# Side-chain variants of a nanobody against a bacterial TfoX N-terminal domain-containing protein

Target sequence: MWEERLKIFDAIVAKCPRFERKGKSMIYTSANGHMFGLLNKAGEIGFRYSKEVQENYIKEFNSDYYKSYGAVMKGYVLIPSNMLTDLDKLAEYLNESYDYVMSLPPK

Starting nanobody: EVKLVESGGGLVQPGGSLRLSCAASGFTFSSALLAWYRQTPGKQRDLVADIDIAGVPNYGDSVKGRFTISRDNTKNTVYLQMNSLKPEDTAVYYCTAVEPENSGTLTLTESWGQGTQVTVSS

Backbone model:
């Protein structure tokens, strides 16, 4: 299960030339000093956005807030399992998340 | 202000050993994931090793069995013991931290040190 989810996460990131997957103990993407894509220990994928965009996507995907690292993650949307078959679309969503963190003050 | 300061790099012959240290300040060290990355000119940074808050390490395939990552939460320091060094280990080694930035809901931030050069040549 988790190994299959890691393959999916890596396949999404492979479609995104502006960044790459980091970590081994924690699987994530980062840019501008901010993290924005995560795969948690339960195999759930989360992408980060502004609060307004997050709330809109939770409704649109019929999904929920994303939890990882023992907490609800600010701005993250849980990517529901029924969306994991459309990697091109997920790459578009992840690129949008990248654009969001690039708009934040650098850390 | 988060600071990560690497030390212990240098020139060493193949088969030799080095111990890298990274002194950390400006965040709660015991709550952070620590890692070492390395970079050769013109290439992307590669994960060498990381270590989670429970002290469980993970290694890149090319260094497994030769390198050991460890952390000392009382000294706010993460280490990389590098044994059986090879010319392909030549790189700038960076210390990194992923730490919580918390005020209710969790945000994680990533910080990088300036790097320390390791050169393995005869």
């Amino acid at each position: 299960m988790w190994e299959e989810r890691l393959k999916i996460f890596d396949a999404i990131v492979a479609k995104c030339p502006r960044f790459e997957r980091k970590g081994k103990s924690m699987i994530y993407t980062s840019a501008n000093g901010h993290m924005f894509g995560l795969l948690n220990k339960a195999g759930e994928i989360g992408f980060r956005y502004s609060k307004e965009v997050q709330e809109n996507y939770i409704k649109e995907f019929n999904s929920d807030y994303y939890k990882s690292y023992g907490a609800v993650m600010k701005g993250y949307v849980l990517i529901p399992s029924n969306m994991l078959t459309d990697l091109d679309k997920l790459a578009e969503y992840l690129n949008e998340s990248y654009d969001y963190v690039m708009s934040l003050p650098p850390k | 202000e988060v600071k990560l300061v690497e030390s212990g790099g240098g020139l060493v012959q193949p088969g030799g050993s080095l111990r890298l240290s990274c002194a950390a300040s400006g965040f709660t060290f015991s709550s952070a994931l620590l890692a070492w990355y390395r970079q050769t000119p013109g290439k992307q940074r590669d994960l060498v090793a990381d270590i989670d808050i429970a002290g469980v390490p993970n290694y890149g395939d090319s260094v497994k069995g030769r390198f050991t990552i460890s952390r000392d939460n009382t000294k706010n320091t993460v280490y990389l013991q590098m044994n059986s060094l090879k010319p392909e280990d030549t790189a700038v080694y960076y210390c990194t931290a992923v730490e919580p930035e918390n005020s209710g809901t969790l945000t994680l931030t990533e910080s990088w040190g300036q790097g320390t050069q390791v050169t393995v040549s005869s």

The site on this TfoX-domain protein centred on strand residues Tyr28, Ser30 and Met35, flanked by a loop from Lys22 to Met26 and another from Tyr69 to Lys74. The nanobody met the first loop mainly with CDR2 and nearby framework, while CDR3 covered the strands and the second loop. Numbering runs sequentially along each chain and follows no antibody scheme.

All structures and effects on binding came from computational prediction, and none was measured. Each step put one mutation into the template, meaning the best design up to that point, and was compared with it.

## CDR3 at the strands, CDR2 at the Lys24 loop

The first step was Glu110Gln in CDR3, and its predicted effect was negative. Glu110 had formed a salt bridge with target Lys22, hydrogen bonded to Tyr28 and Ser30, and rested against the Tyr28 ring, while its backbone paired with that of Gly33. The variant could not be placed reliably on the target. Glutamine has nearly the same shape but no charge, which suggested that the salt bridge mattered.

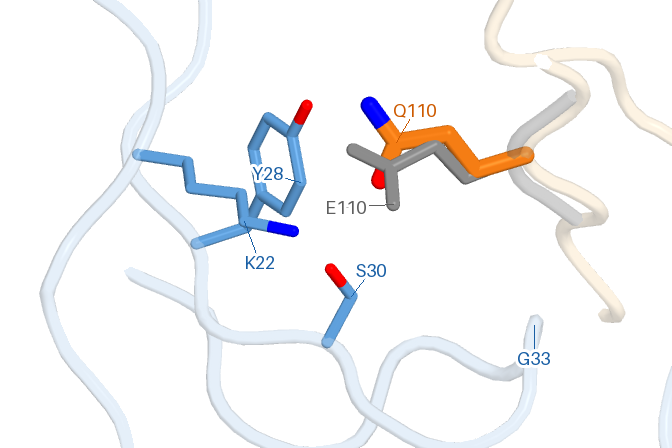
Glu110Gln laid onto the template's pose, with the old side chain in gray, the new one in orange and target Lys22, Tyr28, Ser30 and Gly33 in blue. In every panel, a dashed line is a polar contact in that particular model; only those that persist from model to model count as bonds in the text.

Asp50Gly, in CDR2, also had a negative predicted effect. The aspartate had nestled against target Lys24 and Ser25, hydrogen bonding to the backbone of both and to the serine hydroxyl. No dependable pose emerged with glycine. A carboxylate suits a loop's exposed backbone NH groups, and removing it probably took away an anchor.

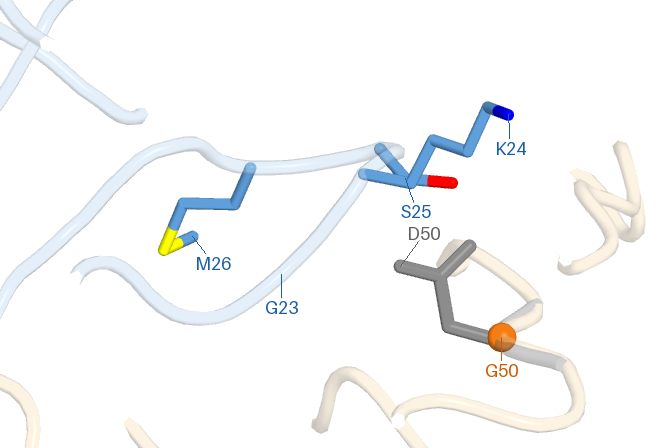
Asp50Gly superimposed on the template's pose, beside target Gly23, Lys24, Ser25 and Met26.

For Glu110Leu the prediction was negative, so the starting design remained the template. The variant's position on the target was uncertain. Leucine could in principle lean on target Tyr28, but it offers nothing to the charge of Lys22 or to the two hydroxyls that glutamate had engaged.

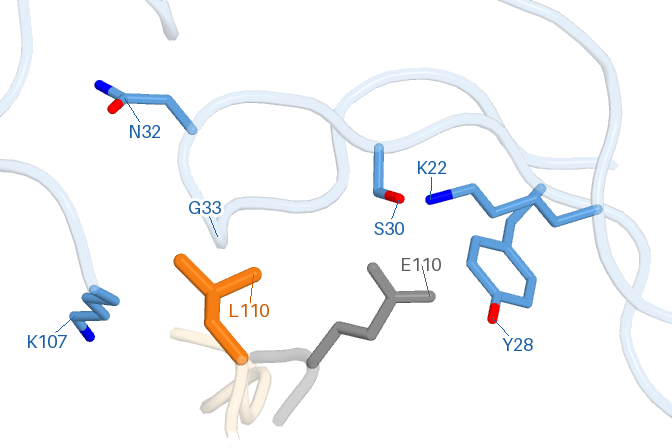
Glu110Leu laid onto the template's pose, among target Lys22, Tyr28, Ser30, Asn32, Gly33 and Lys107.

Leu108Tyr, in CDR3, had a strongly positive predicted effect and became the template. Leucine had touched target Met26, Met35, Tyr69 and Met73. Tyrosine kept the methionines, gave up Tyr69 and gained a backbone-to-backbone hydrogen bond with Met35, while binder Val98 lost touch with Met26 and Met35. Flexible, sulfur-containing side chains pack well around aromatic rings, so the tyrosine may have filled this patch more snugly.

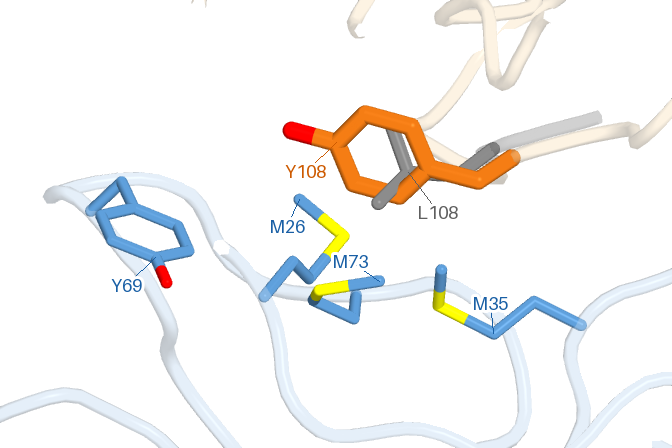
Leu108Tyr with target Met26, Met35, Tyr69 and Met73.

The next step, Asn58Asp in CDR2, was predicted to be strongly negative. Asn58 had lain against target Lys24 and hydrogen bonded to Ser25, whereas the variant gave no trustworthy complex. An acid near a lysine looks attractive, but binder Asp50 already held the same residues, and a second carboxylate may have been repelled or too costly to bury.

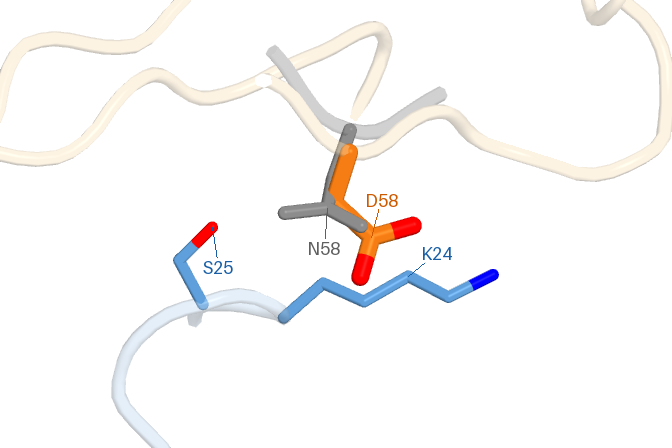
Asn58Asp beside target Lys24 and Ser25.

Glu110Lys produced a large negative predicted effect. The glutamate's network with target Lys22, Tyr28 and Ser30 gave way to a pose too uncertain to interpret. Reversing the charge would set lysine against lysine, and together with the glutamine and leucine results this pointed to a need for an acid here.

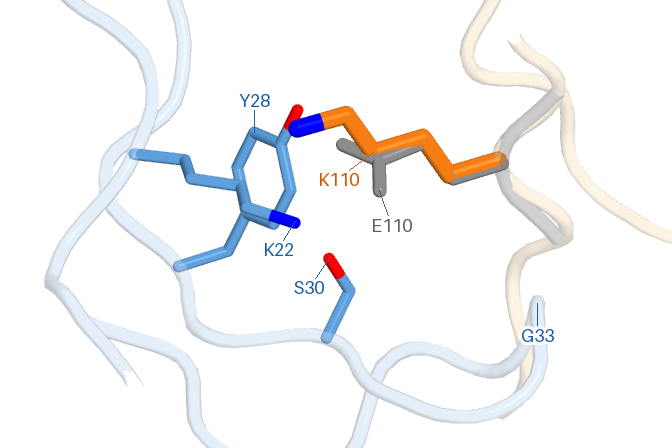
Glu110Lys superimposed on the template's pose, with target Lys22, Tyr28, Ser30 and Gly33.

With Asp50Pro, the predicted effect was strongly negative, and no convincing placement was found. Proline cannot reproduce the aspartate's hydrogen bonds to target Lys24 and Ser25. Its ring also restricts the backbone and might have distorted the nanobody's own strand.

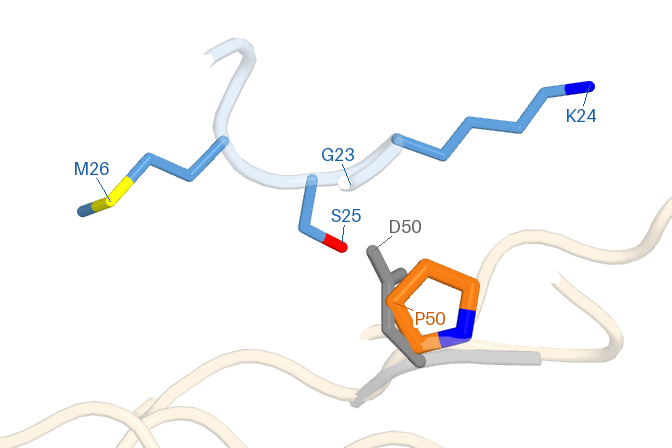
Asp50Pro laid onto the template's pose, next to target Gly23 through Met26.

Asn58Tyr came out strongly negative in the prediction as well. The ring still touched target Lys24, but the hydrogen bond to Ser25 disappeared. Binder Asp50 also stopped packing against Lys24, and the backbone of binder Tyr59 lost its hydrogen bond to that lysine. The added bulk seemed to disturb the neighbours' hold on the loop.

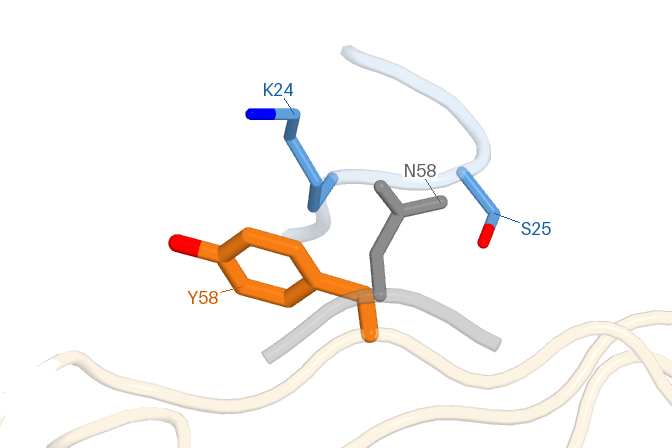
Asn58Tyr with target Lys24 and Ser25.

## CDR3 along the Val72 loop, CDR1 at Ser25 and Met26

Thr105Leu, in CDR3, gave a positive predicted effect and was kept, making the template Thr105Leu + Leu108Tyr. Threonine had contacted only target Lys74, while leucine reached Val72 too. The valine and the hydrocarbon stem of the lysine plausibly offered a small greasy surface that suited the longer nonpolar side chain.

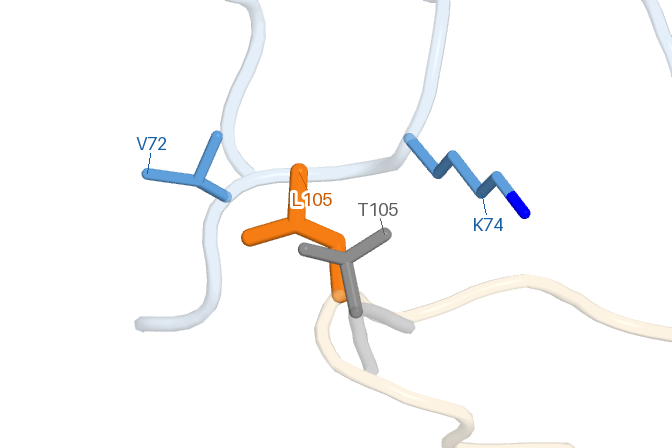
Thr105Leu beside target Val72 and Lys74.

In CDR1, Leu33Gly had a strongly negative predicted effect. Leucine had sat against target Ser25 and Met26 in this template. Glycine made no lasting contact, and framework Gln44 also parted from target Glu20. Removing the side chain probably left a gap over the loop and may have made CDR1 more flexible.

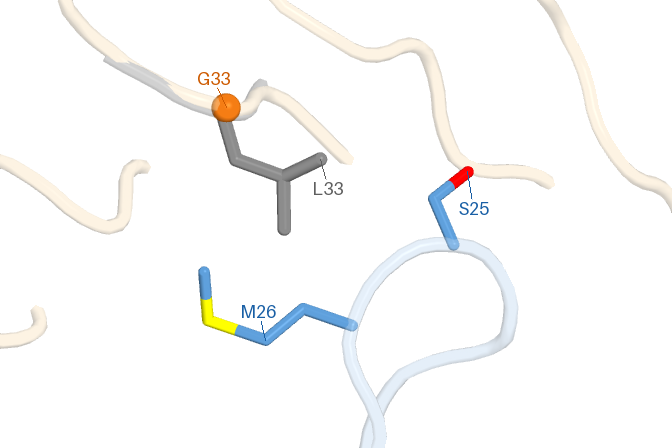
Leu33Gly with target Ser25 and Met26.

The predicted effect of Asn102Arg, in CDR3, was positive, and the mutation joined the template. Asparagine had made no persistent contact with the target, and arginine only grazed Ala71. So light a touch did not explain the gain.

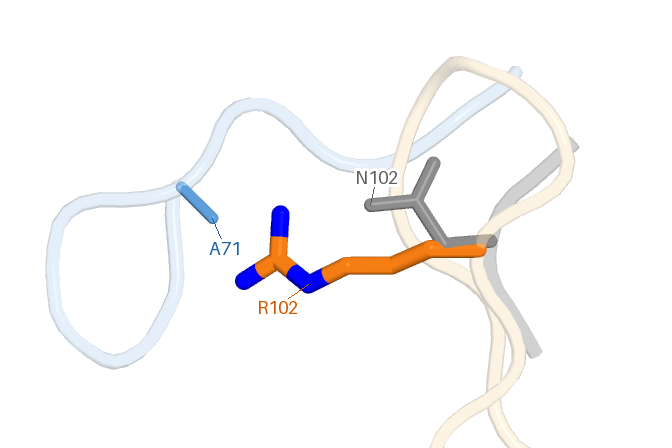
Asn102Arg near target Ala71.

## The methionine patch and its neighbouring loops

Tyr108Leu restored the starting residue, with a negative predicted effect, so tyrosine stayed. Leucine contacted target Met26, Met35 and Met73, regained Tyr69, and this time also made the backbone hydrogen bond with Met35. That bond was therefore unlikely to be the source of tyrosine's advantage. The fit of the ring among the methionines was the more plausible reason, even though leucine touched more residues.

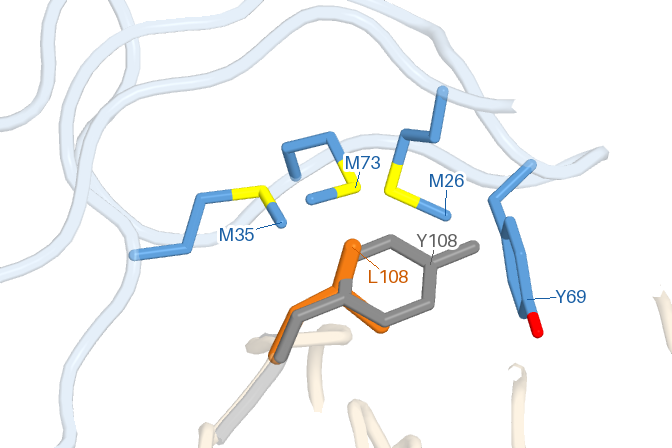
Tyr108Leu among target Met26, Met35, Tyr69 and Met73.

Asn58Tyr was repeated on the current template, where its predicted effect was negative. Tyrosine lay against both target Lys24 and Ser25 but lacked the hydrogen bond to the serine. Binder Leu33 lost contact with Ser25, and the bond from the binder's Tyr59 backbone to Lys24 vanished again, consistent with crowding by the ring.

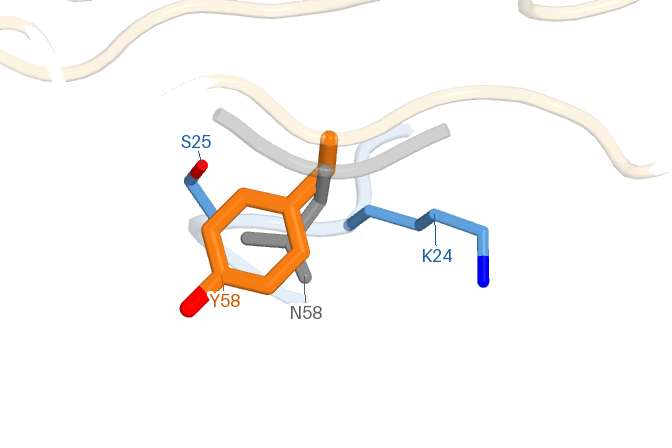
Asn58Tyr in the later template, beside target Lys24 and Ser25.

Thr107Trp, in CDR3, brought a large negative predicted effect. Both side chains rested on target Lys74, so the contacts left the result unexplained. One possibility was that the bulky indole strained a stretch in which the flanking binder residues, Leu106 and Tyr108, both paired their backbones with the target's.

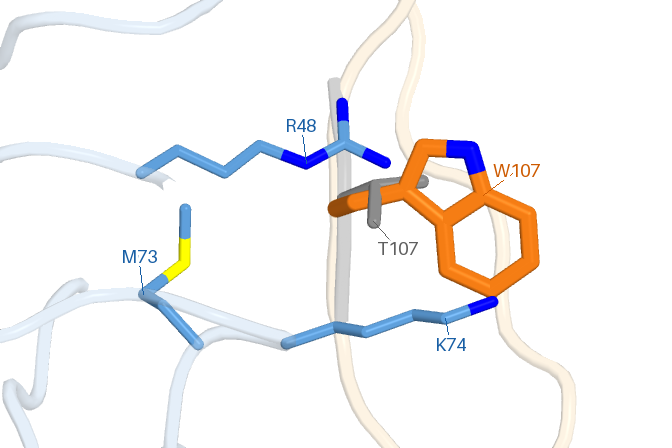
Thr107Trp with target Arg48, Met73 and Lys74.

## CDR2 and CDR1 around Ser25

Asn58Gln was predicted to be neutral and was not carried forward. Glutamine touched target Lys24 and Ser25 without the asparagine's hydrogen bond, and binder Leu33 slipped off Ser25. Both losses had also occurred with tyrosine in this template, but glutamine preserved the bond between binder Tyr59 and Lys24.

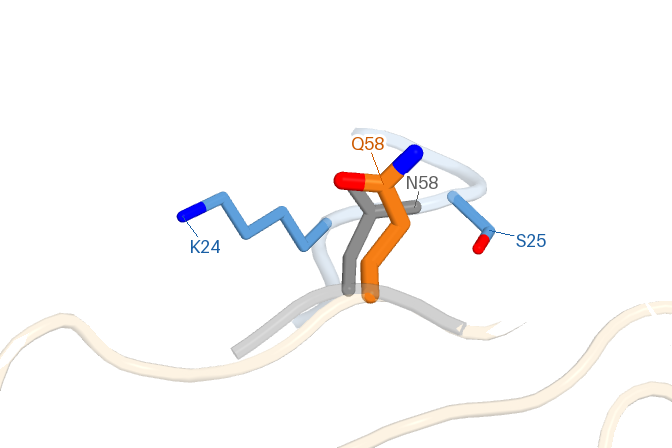
Asn58Gln next to target Lys24 and Ser25.

Asn58Ala likewise left the prediction essentially unchanged, and the template kept asparagine. Alanine retained the contact with target Lys24, while the hydrogen bond to Ser25 and binder Leu33's contact with that serine were lost. Both thus appeared dispensable. Aspartate and tyrosine had more likely suffered from what they added, charge and bulk, than from what they removed.

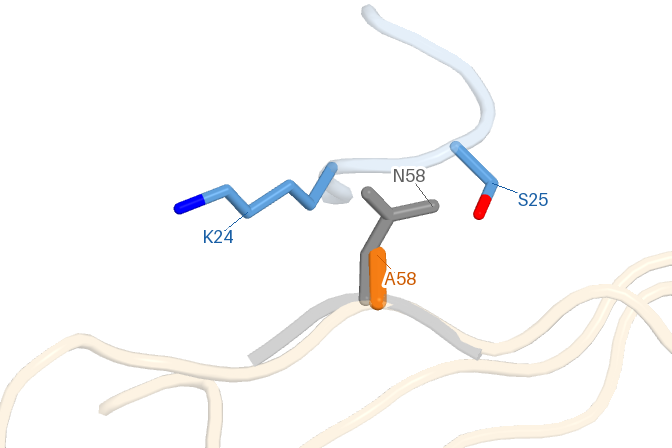
Asn58Ala with target Lys24 and Ser25.

Leu33Phe had a neutral predicted effect, so leucine remained. Phenylalanine maintained the packing against target Ser25 and Met26 and extended to Tyr69, with no evident benefit. Set beside the glycine result, this suggested that the position needed hydrophobic bulk and that leucine already supplied enough.

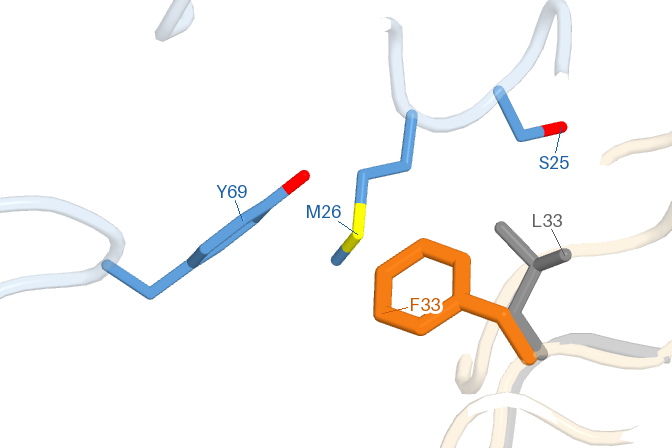
Leu33Phe among target Ser25, Met26 and Tyr69.

When Asp50Pro was repeated on this template, the predicted effect was again strongly negative. Aspartate had still been hydrogen bonded to target Lys24 and Ser25, and the proline variant had no reliable pose. The intervening gains in CDR3 apparently could not make up for losing that anchor.

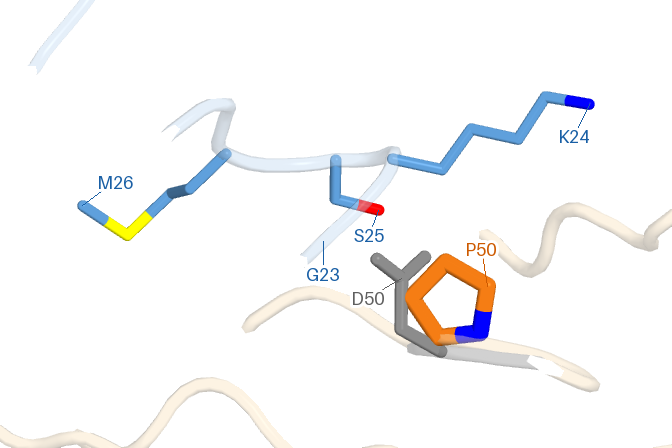
Asp50Pro superimposed on the later template's pose, with target Gly23 through Met26.

## The whole interface

The best design was Asn102Arg + Thr105Leu + Leu108Tyr. Its predicted effect relative to the start was strongly positive, and its interface was modelled with confidence.

Final nanobody: EVKLVESGGGLVQPGGSLRLSCAASGFTFSSALLAWYRQTPGKQRDLVADIDIAGVPNYGDSVKGRFTISRDNTKNTVYLQMNSLKPEDTAVYYCTAVEPERSGLLTYTESWGQGTQVTVSS

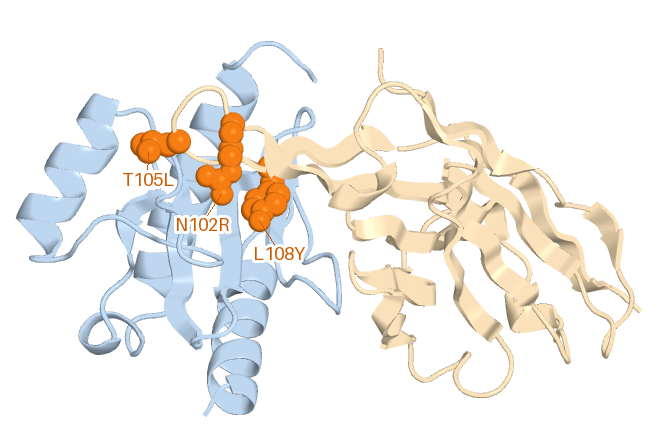
The final complex, with the target in pale blue, the nanobody in pale orange and the side chains of Asn102Arg + Thr105Leu + Leu108Tyr as orange spheres.

The predictions favored a binder with two acidic anchors: Asp50 against the backbone of the target's Lys24 loop and the Ser25 hydroxyl, and Glu110 among target Lys22, Tyr28 and Ser30. They also favored well-fitted packing, with tyrosine at binder position 108 on the methionine patch, leucine at 105 across target Val72 and Lys74, and leucine or phenylalanine at 33 over Ser25 and Met26. Arginine was preferred to asparagine at 102 for unclear reasons. Binder Tyr37, Leu47, Tyr59, Glu101 and Leu106 also made contacts, but were never varied.

Position 58 accepted asparagine, glutamine or alanine, so a small or medium uncharged residue seemed sufficient. The predictions disfavored aspartate or tyrosine there, tryptophan at 107, glycine at 33, and every tested replacement of either acidic anchor.